# A nanobody against a Buttiauxella DUF5405 protein

The starting design is a nanobody that rests all three binding loops (CDRs), plus some framework, against the strands and loops of its target, a DUF5405 domain-containing protein from Buttiauxella.

Target: MSNRRIIVKNWYAVSKLNGSFVLADVKHDKDTGAVSYPTVAIYSSELKLISDLINLMVKRAIFLKRVNNANELLKEINHCGELCQTAMNKINNIEG

Starting nanobody: EVQLVESGGGLVQAGGSLRLSCVASGIDISDDFLAWYRQPPGNERDWVATIIDDETGYADSVKGRFTVSRDNAKNTLYLQMNSLEPEDTATYYCWDLHEDIWGQGTLVTVSS

In silico complex, binder last:
């Protein structure tokens, strides 16, 4: 059964498909309101997905100037880790 | 329990204004991907407005008249509707992408 997408930070969606972990972008068409989920990567392991996802979220937060110093960086890393843990818990508890 | 509850709907004359509220409970909607939709009588649910972080998007039919906003301290999404037209008559729903949940809706009726 296909799995429900779990949204992370408005930017990414994660799901499980046939034993693999799928990472997708969240795209919003501001003219139509449509939301789409183009695939970014597919992983064979949960750990590889989490590692890349934390890196992507932190880099984007820095790029968007939501993180501007070391204290904010540490808080952001911890927050992203918590978001990933929540997302994996949801994926592992959903049996589509 | 996770819920979104819309309020602020009612009867208003054309040209008037209303502000809708969507209060979240059981979840923190701060910085969530949030949207307003509306369902006119006898029709399908149509997109109205979206707020993502600090960016907003609007359907062409409401641009310049409607403003979406949020108050993270109150865990509330708003829709300010100005210059209302009879065509704006609908049940308005808020939607949270993260939990994929909808509110129950609030009815807005715009009379000529």
């Amino acid at each position: 059964m296909s799995n429900r997408r779990i949204i992370v930070k408005n930017w990414y969606a994660v799901s499980k498909l046939n034993g693999s972990f799928v990472l997708a972008d969240v795209k919003h068409d501001k003219d139509t309101g449509a939301v789409s989920y183009p695939t970014v990567a597919i992983y064979s392991s949960e750990l590889k997905l989490i590692s890349d996802l934390i890196n992507l979220m932190v880099k984007r937060a820095i790029f968007l100037k939501r993180v501007n110093n070391a204290n904010e960086l540490l808080k952001e890393i911890n927050h992203c880790g918590e978001l990933c843990q929540t997302a994996m818990n949801k994926i592992n508890n959903i049996e589509g | 329990e996770v819920q979104l509850v819309e309020s602020g709907g009612g009867l208003v004359q054309a040209g008037g204004s209303l502000r809708l509220s969507c209060v979240a409970s059981g979840i923190d909607i701060s910085d969530d991907f949030l949207a307003w939709y509306r369902q006119p009588p006898g029709n399908e649910r149509d997109w109205v407005a979206t707020i993502i972080d600090d960016e907003t998007g609007y359907a062409d039919s409401v641009k310049g008249r409607f403003t979406v906003s949020r108050d993270n301290a109150k865990n509330t999404l708003y829709l300010q509707m100005n210059s209302l037209e009879p065509e704006d008559t609908a049940t308005y729903y808020c939607w949270d992408l993260h939990e994929d949940i909808w509110g129950q809706g609030t009815l807005v009726t715009v009379s000529s």

Its CDRs gather around target N10, with CDR1 and CDR2 also meeting target H28, and CDR3 target I7. Numbering is sequential along each chain, and residues are the nanobody's unless marked as the target's. All structures and outcomes are computed, without experimental confirmation. Each variant is compared with its parent, the best design so far.

## E99->Q

Problem: E99 in CDR3 grazes target R4 and K90. Does the E99->Q variant hold the target more tightly?

Solution: Seemingly not; its predicted grip loosens, and no reliable pose emerges. Glutamate's charge may attract those basic residues even with little direct contact.

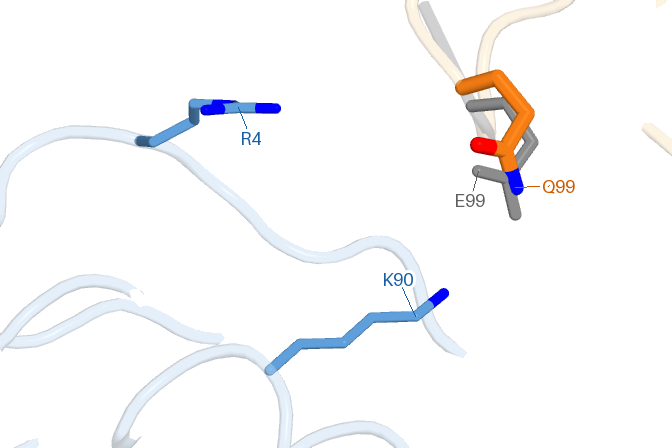
E99->Q near target R4 and K90, with the old side chain gray, the new one orange and target residues blue. Each close-up shows one of several predicted models, with close polar atoms joined by dashes; the text follows the consensus of the predictions, so the two can differ.

## L97->V/H98->N

Problem: Both CDR3 residues lie against target I7, and H98 hydrogen-bonds to target N10. Would L97->V/H98->N outcompete the parent?

Solution: No, it is predicted to lose badly, with its placement uncertain. Asparagine may be too short to replace histidine, though neither substitution is isolated.

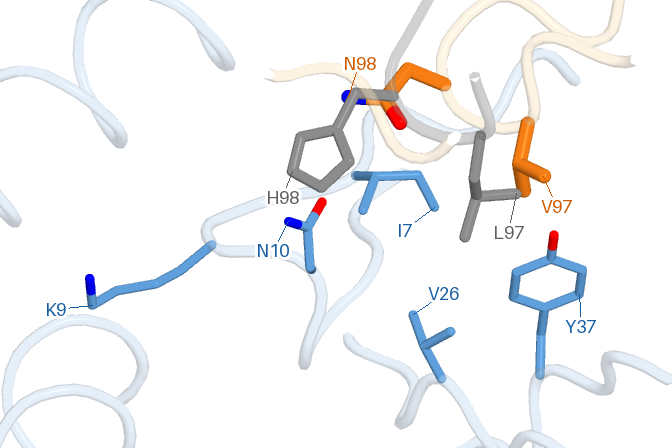
L97->V/H98->N near target I7 and N10.

## D53->Q/D100->M

Problem: D53 in CDR2 hydrogen-bonds to target N10, while D100 in CDR3 has no lasting contact. Any binding benefit from D53->Q/D100->M?

Solution: None. It's a large predicted liability, leaving no dependable pose. Glutamine may disrupt the N10 bond, or losing two negative charges may matter.

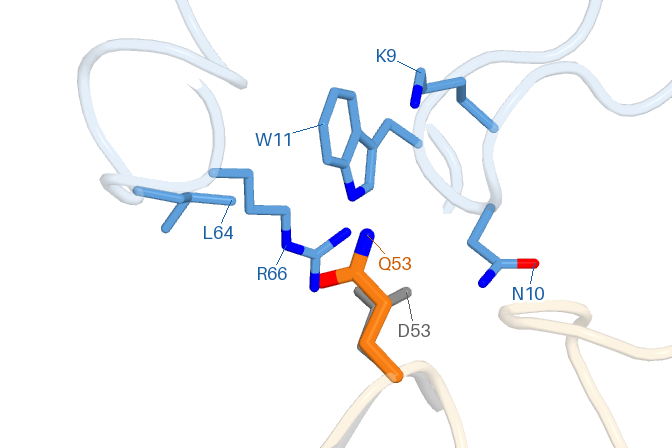
D53->Q, overlaid on the parent's pose, near target N10, W11 and R66.

## F33->M/G57->Y

Problem: F33 in CDR1 touches target V26, H28 and V35 and makes a backbone hydrogen bond with target N10. G57 in CDR2 has no steady partner. Does F33->M/G57->Y compromise recognition?

Solution: No, predicted recognition improves, making this the parent. M33 meets target N10 and V26, and Y57 covers target H28 and K30. Framework W47 gains target H28, while L97 shifts from target I7 to V35. Tyrosine plausibly supplies surface that glycine lacks, but either substitution could be responsible.

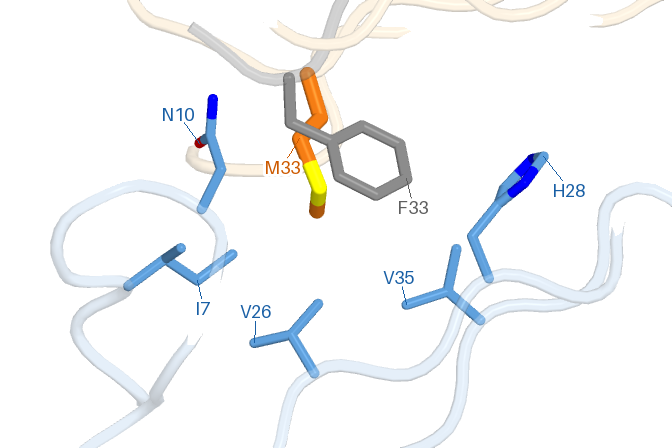
F33->M near target N10, V26, H28 and V35.

## D32->S/Y57->D

Problem: D32 in CDR1 brushes target N10, and Y57 covers target H28 and K30. Judge D32->S/Y57->D: does binding drop?

Solution: Yes, predicted binding drops steeply, and the pose becomes uncertain. Aspartate probably cannot replace the ring's packing, although serine may contribute.

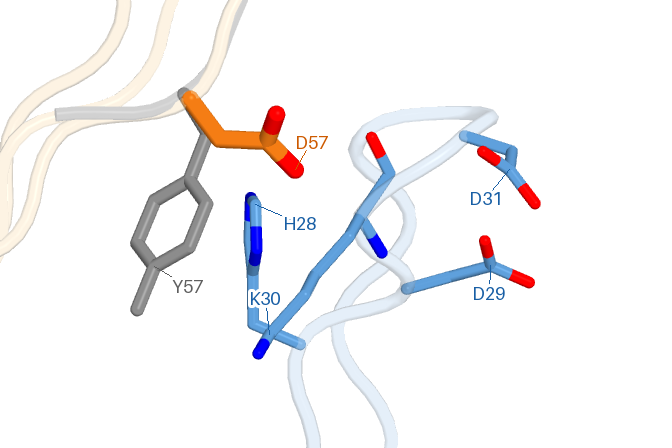
Y57->D, overlaid on the parent's pose, near target H28 and K30.

## M33->I/L97->F

Problem: M33 contacts target N10 and V26, and L97 target V35. How should M33->I/L97->F rank against the parent?

Solution: Far below it in predicted binding, without a trustworthy pose. Both positions stay hydrophobic, so branching at 33 or bulk at 97 may be the trouble.

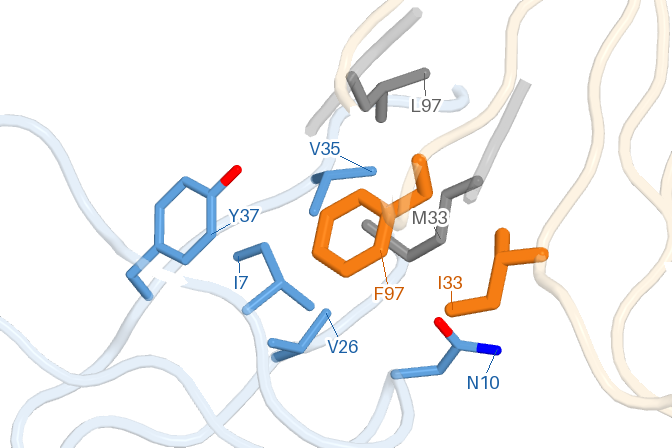
M33->I/L97->F near target N10, V26 and V35.

## D31->T/T50->V

Problem: D31 in CDR1 hydrogen-bonds through its backbone to target N10. T50 in CDR2 leans on and hydrogen-bonds to target H28. Does D31->T/T50->V hold on more tightly?

Solution: Seemingly not; its modelled grip loosens greatly, with no convincing pose. Valine resembles threonine but lacks its hydroxyl, a plausible cost that cannot be separated from the change at 31.

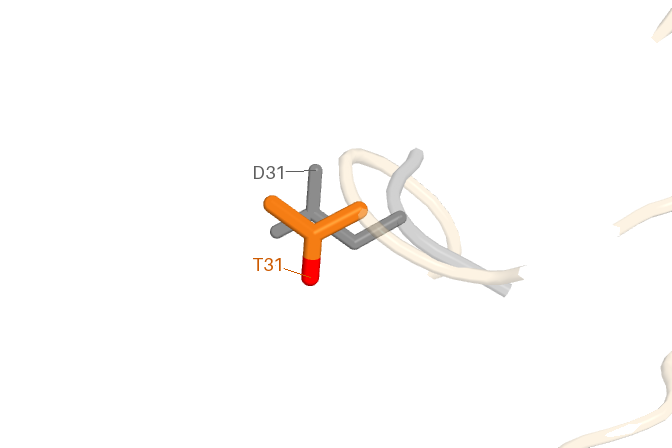
D31->T, with no target residue close enough to draw.

## I52->W/H98->Q

Problem: I52 in CDR2 touches target N10 and H28, while H98 engages target I7 and N10. Would I52->W/H98->Q outcompete the parent?

Solution: No, it is expected to lose. W52 adds target V26, and Q98 hydrogen-bonds to the backbone of target I7 and N10. M33 trades target N10 and V26 for H28. These contacts do not clearly explain the loss.

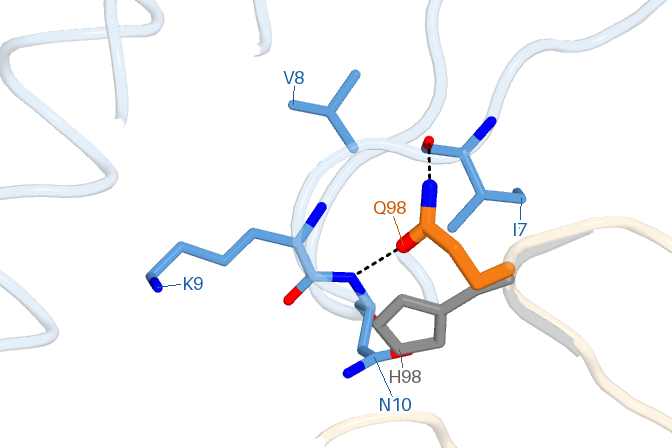
H98->Q near target I7 and N10, with the parent overlaid on the variant's pose.

## D53->N/Y57->L

Problem: D53 hydrogen-bonds to target N10, and Y57 rests on target H28 and K30. Any benefit from D53->N/Y57->L?

Solution: None. It's a severe predicted liability, with no reliable placement. Asparagine keeps aspartate's size and leucine can still pack, so the missing charge or ring may be responsible.

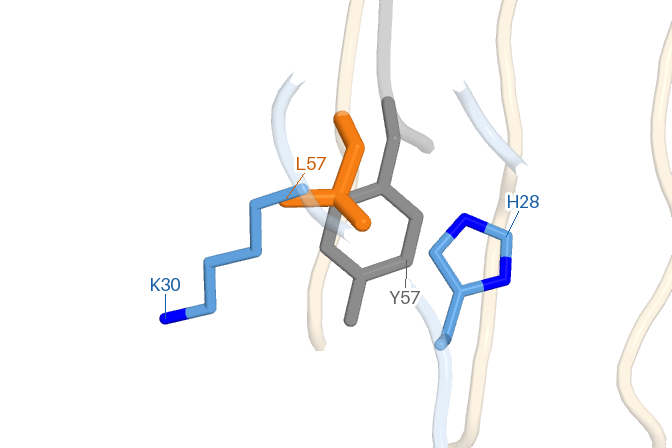
Y57->L near target H28 and K30.

## I52->R

Problem: I52 sits against target N10 and H28. Does I52->R compromise recognition?

Solution: No, predicted recognition improves, and this becomes the parent. R52 hydrogen-bonds to the backbone of target N10 and V26 and lies against target N10 and W11. D53 and E55 also gain target W11, M33 moves to target H28, and L97 leaves target V35. Arginine's long side chain likely reaches backbone carbonyls to which isoleucine's cannot bond.

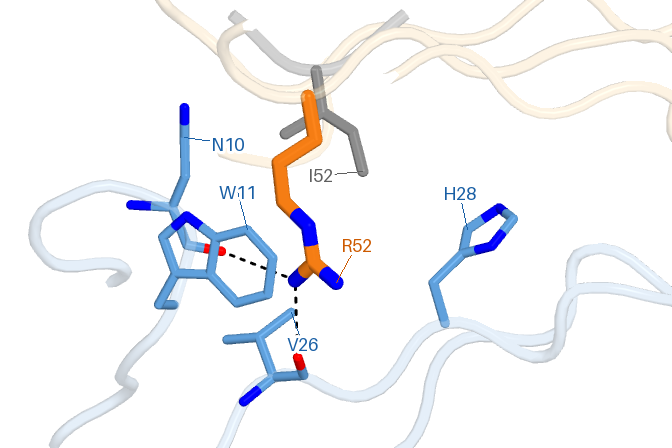
I52->R near target N10, W11, V26 and H28.

## D32->E/E55->M

Problem: D32 skims target N10, and E55 in CDR2 rests on target W11. Judge D32->E/E55->M: does binding drop?

Solution: Yes, it drops in the prediction. Both replacements keep the same contacts, which leaves the decline unexplained, though losing the charge at 55 might matter.

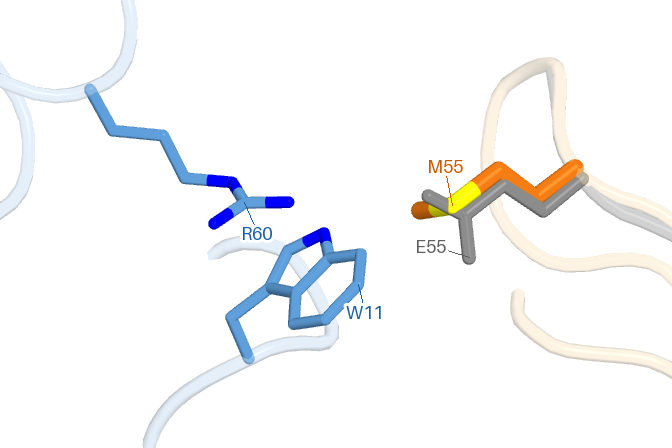
E55->M near target W11 and R60.

## D31->G/L97->K

Problem: D31's backbone bonds to target N10, and L97 now touches target I7. How should D31->G/L97->K rank?

Solution: Far below the parent in predicted binding, with the pose unresolved. Glycine may loosen CDR1, or lysine's charge may suit the hydrophobic patch poorly.

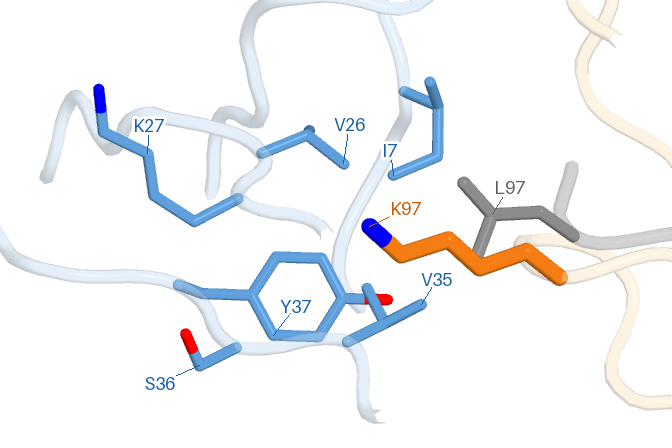
L97->K, overlaid on the parent's pose, near target I7, V26 and V35.

## L97->P

Problem: L97 lies against target I7. Does the L97->P variant hold on more tightly?

Solution: Seemingly not; its predicted grip loosens. P97 meets target V35 instead, H98 gains target V26 and Y37, and framework Y37 bonds to the backbone of target G33. Proline may constrain CDR3 unfavorably despite these additions.

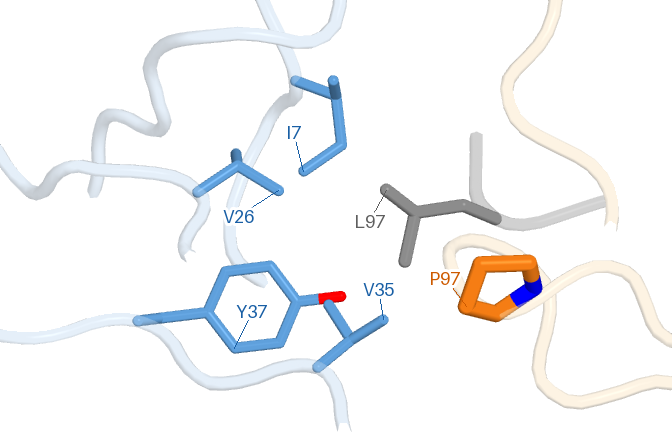
L97->P near target I7, V26, V35 and Y37.

## D53->A/Y57->Q

Problem: D53 hydrogen-bonds to target N10 and W11, and Y57 touches target H28. Would D53->A/Y57->Q outcompete the parent?

Solution: No, it is predicted to lose heavily, without a credible pose. Alanine cannot make those side-chain bonds and glutamine lacks a ring; either could account for it.

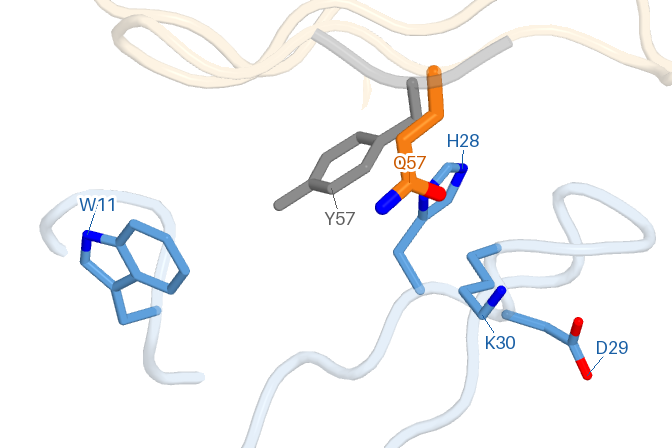
Y57->Q near target H28 and K30.

## D53->Y

Problem: D53 bonds to target N10 and W11. Any benefit from D53->Y?

Solution: None. It's a major predicted liability. Y53 lies against target W11 and R66 but makes neither hydrogen bond. H98 also loses its bond to target N10, and E55 leaves target W11. Packing apparently cannot replace aspartate's polar network.

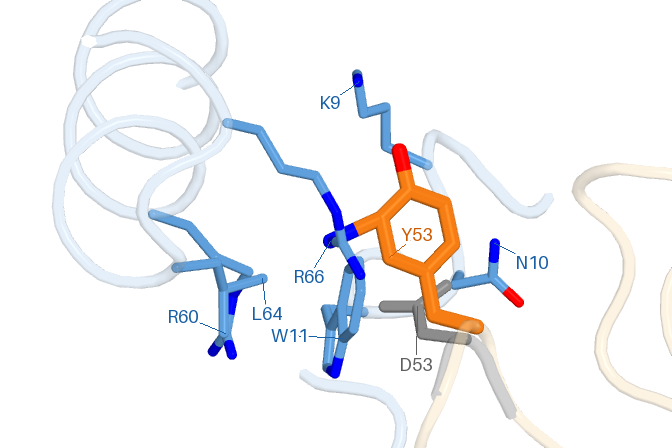
D53->Y near target N10, W11 and R66.

## E55->D/L97->V

Problem: E55 rests on target W11, and L97 on target I7. Does E55->D/L97->V compromise recognition?

Solution: No, predicted recognition improves, and both substitutions are kept. D55 only grazes target W11, and V97 brushes target I7, V35 and Y37. These lighter contacts do not explain the gain. Valine's acceptance here suggests that H98->N drove the earlier loss, although the parent differs.

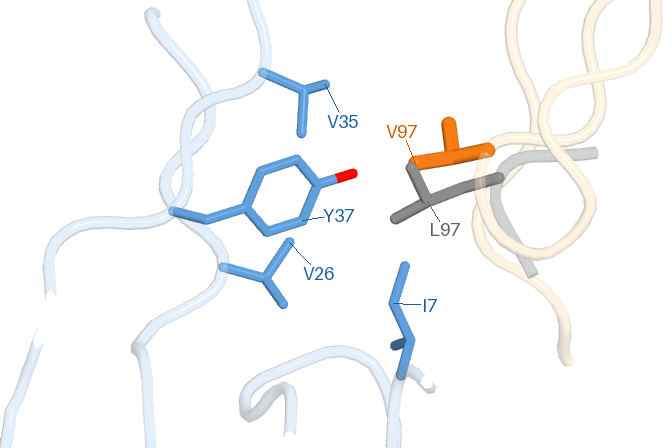
L97->V near target I7, V35 and Y37.

## What this target wants

The best design carries F33->M/I52->R/E55->D/G57->Y/L97->V and is predicted to bind far better than the start, with a confidently modelled interface.

Final nanobody: EVQLVESGGGLVQAGGSLRLSCVASGIDISDDMLAWYRQPPGNERDWVATIRDDDTYYADSVKGRFTVSRDNAKNTLYLQMNSLEPEDTATYYCWDVHEDIWGQGTLVTVSS

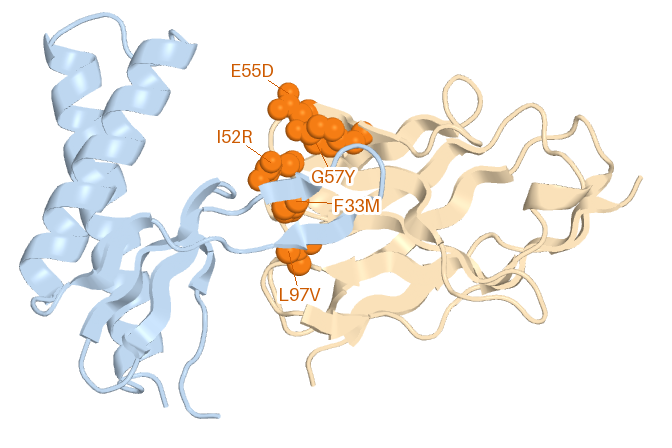
The final complex, with the target pale blue, the nanobody pale orange and side chains that differ from the start as orange spheres.

The predictions favor a hydrogen-bond network around target N10. Its best-supported members, each tested alone, are arginine at 52, reaching the target backbone, and aspartate at 53, which also bonds to target W11. H98 and the backbones of D31 and M33 complete it.

Around target H28, they favor flexible M33, hydroxyl-bearing T50 and aromatic Y57, although that evidence comes from paired substitutions. Framework W47, Y37 and W95 at the base of CDR3 extend the interface toward target G33 and V35.

Elsewhere, they favor a modest aliphatic side chain at 97 and acids at 55 and 99, while D54 pairs with target R66. They disfavor replacing D53, neutralizing E99 or placing proline at 97, and, less certainly, removing the ring at 57 or putting lysine or phenylalanine at 97.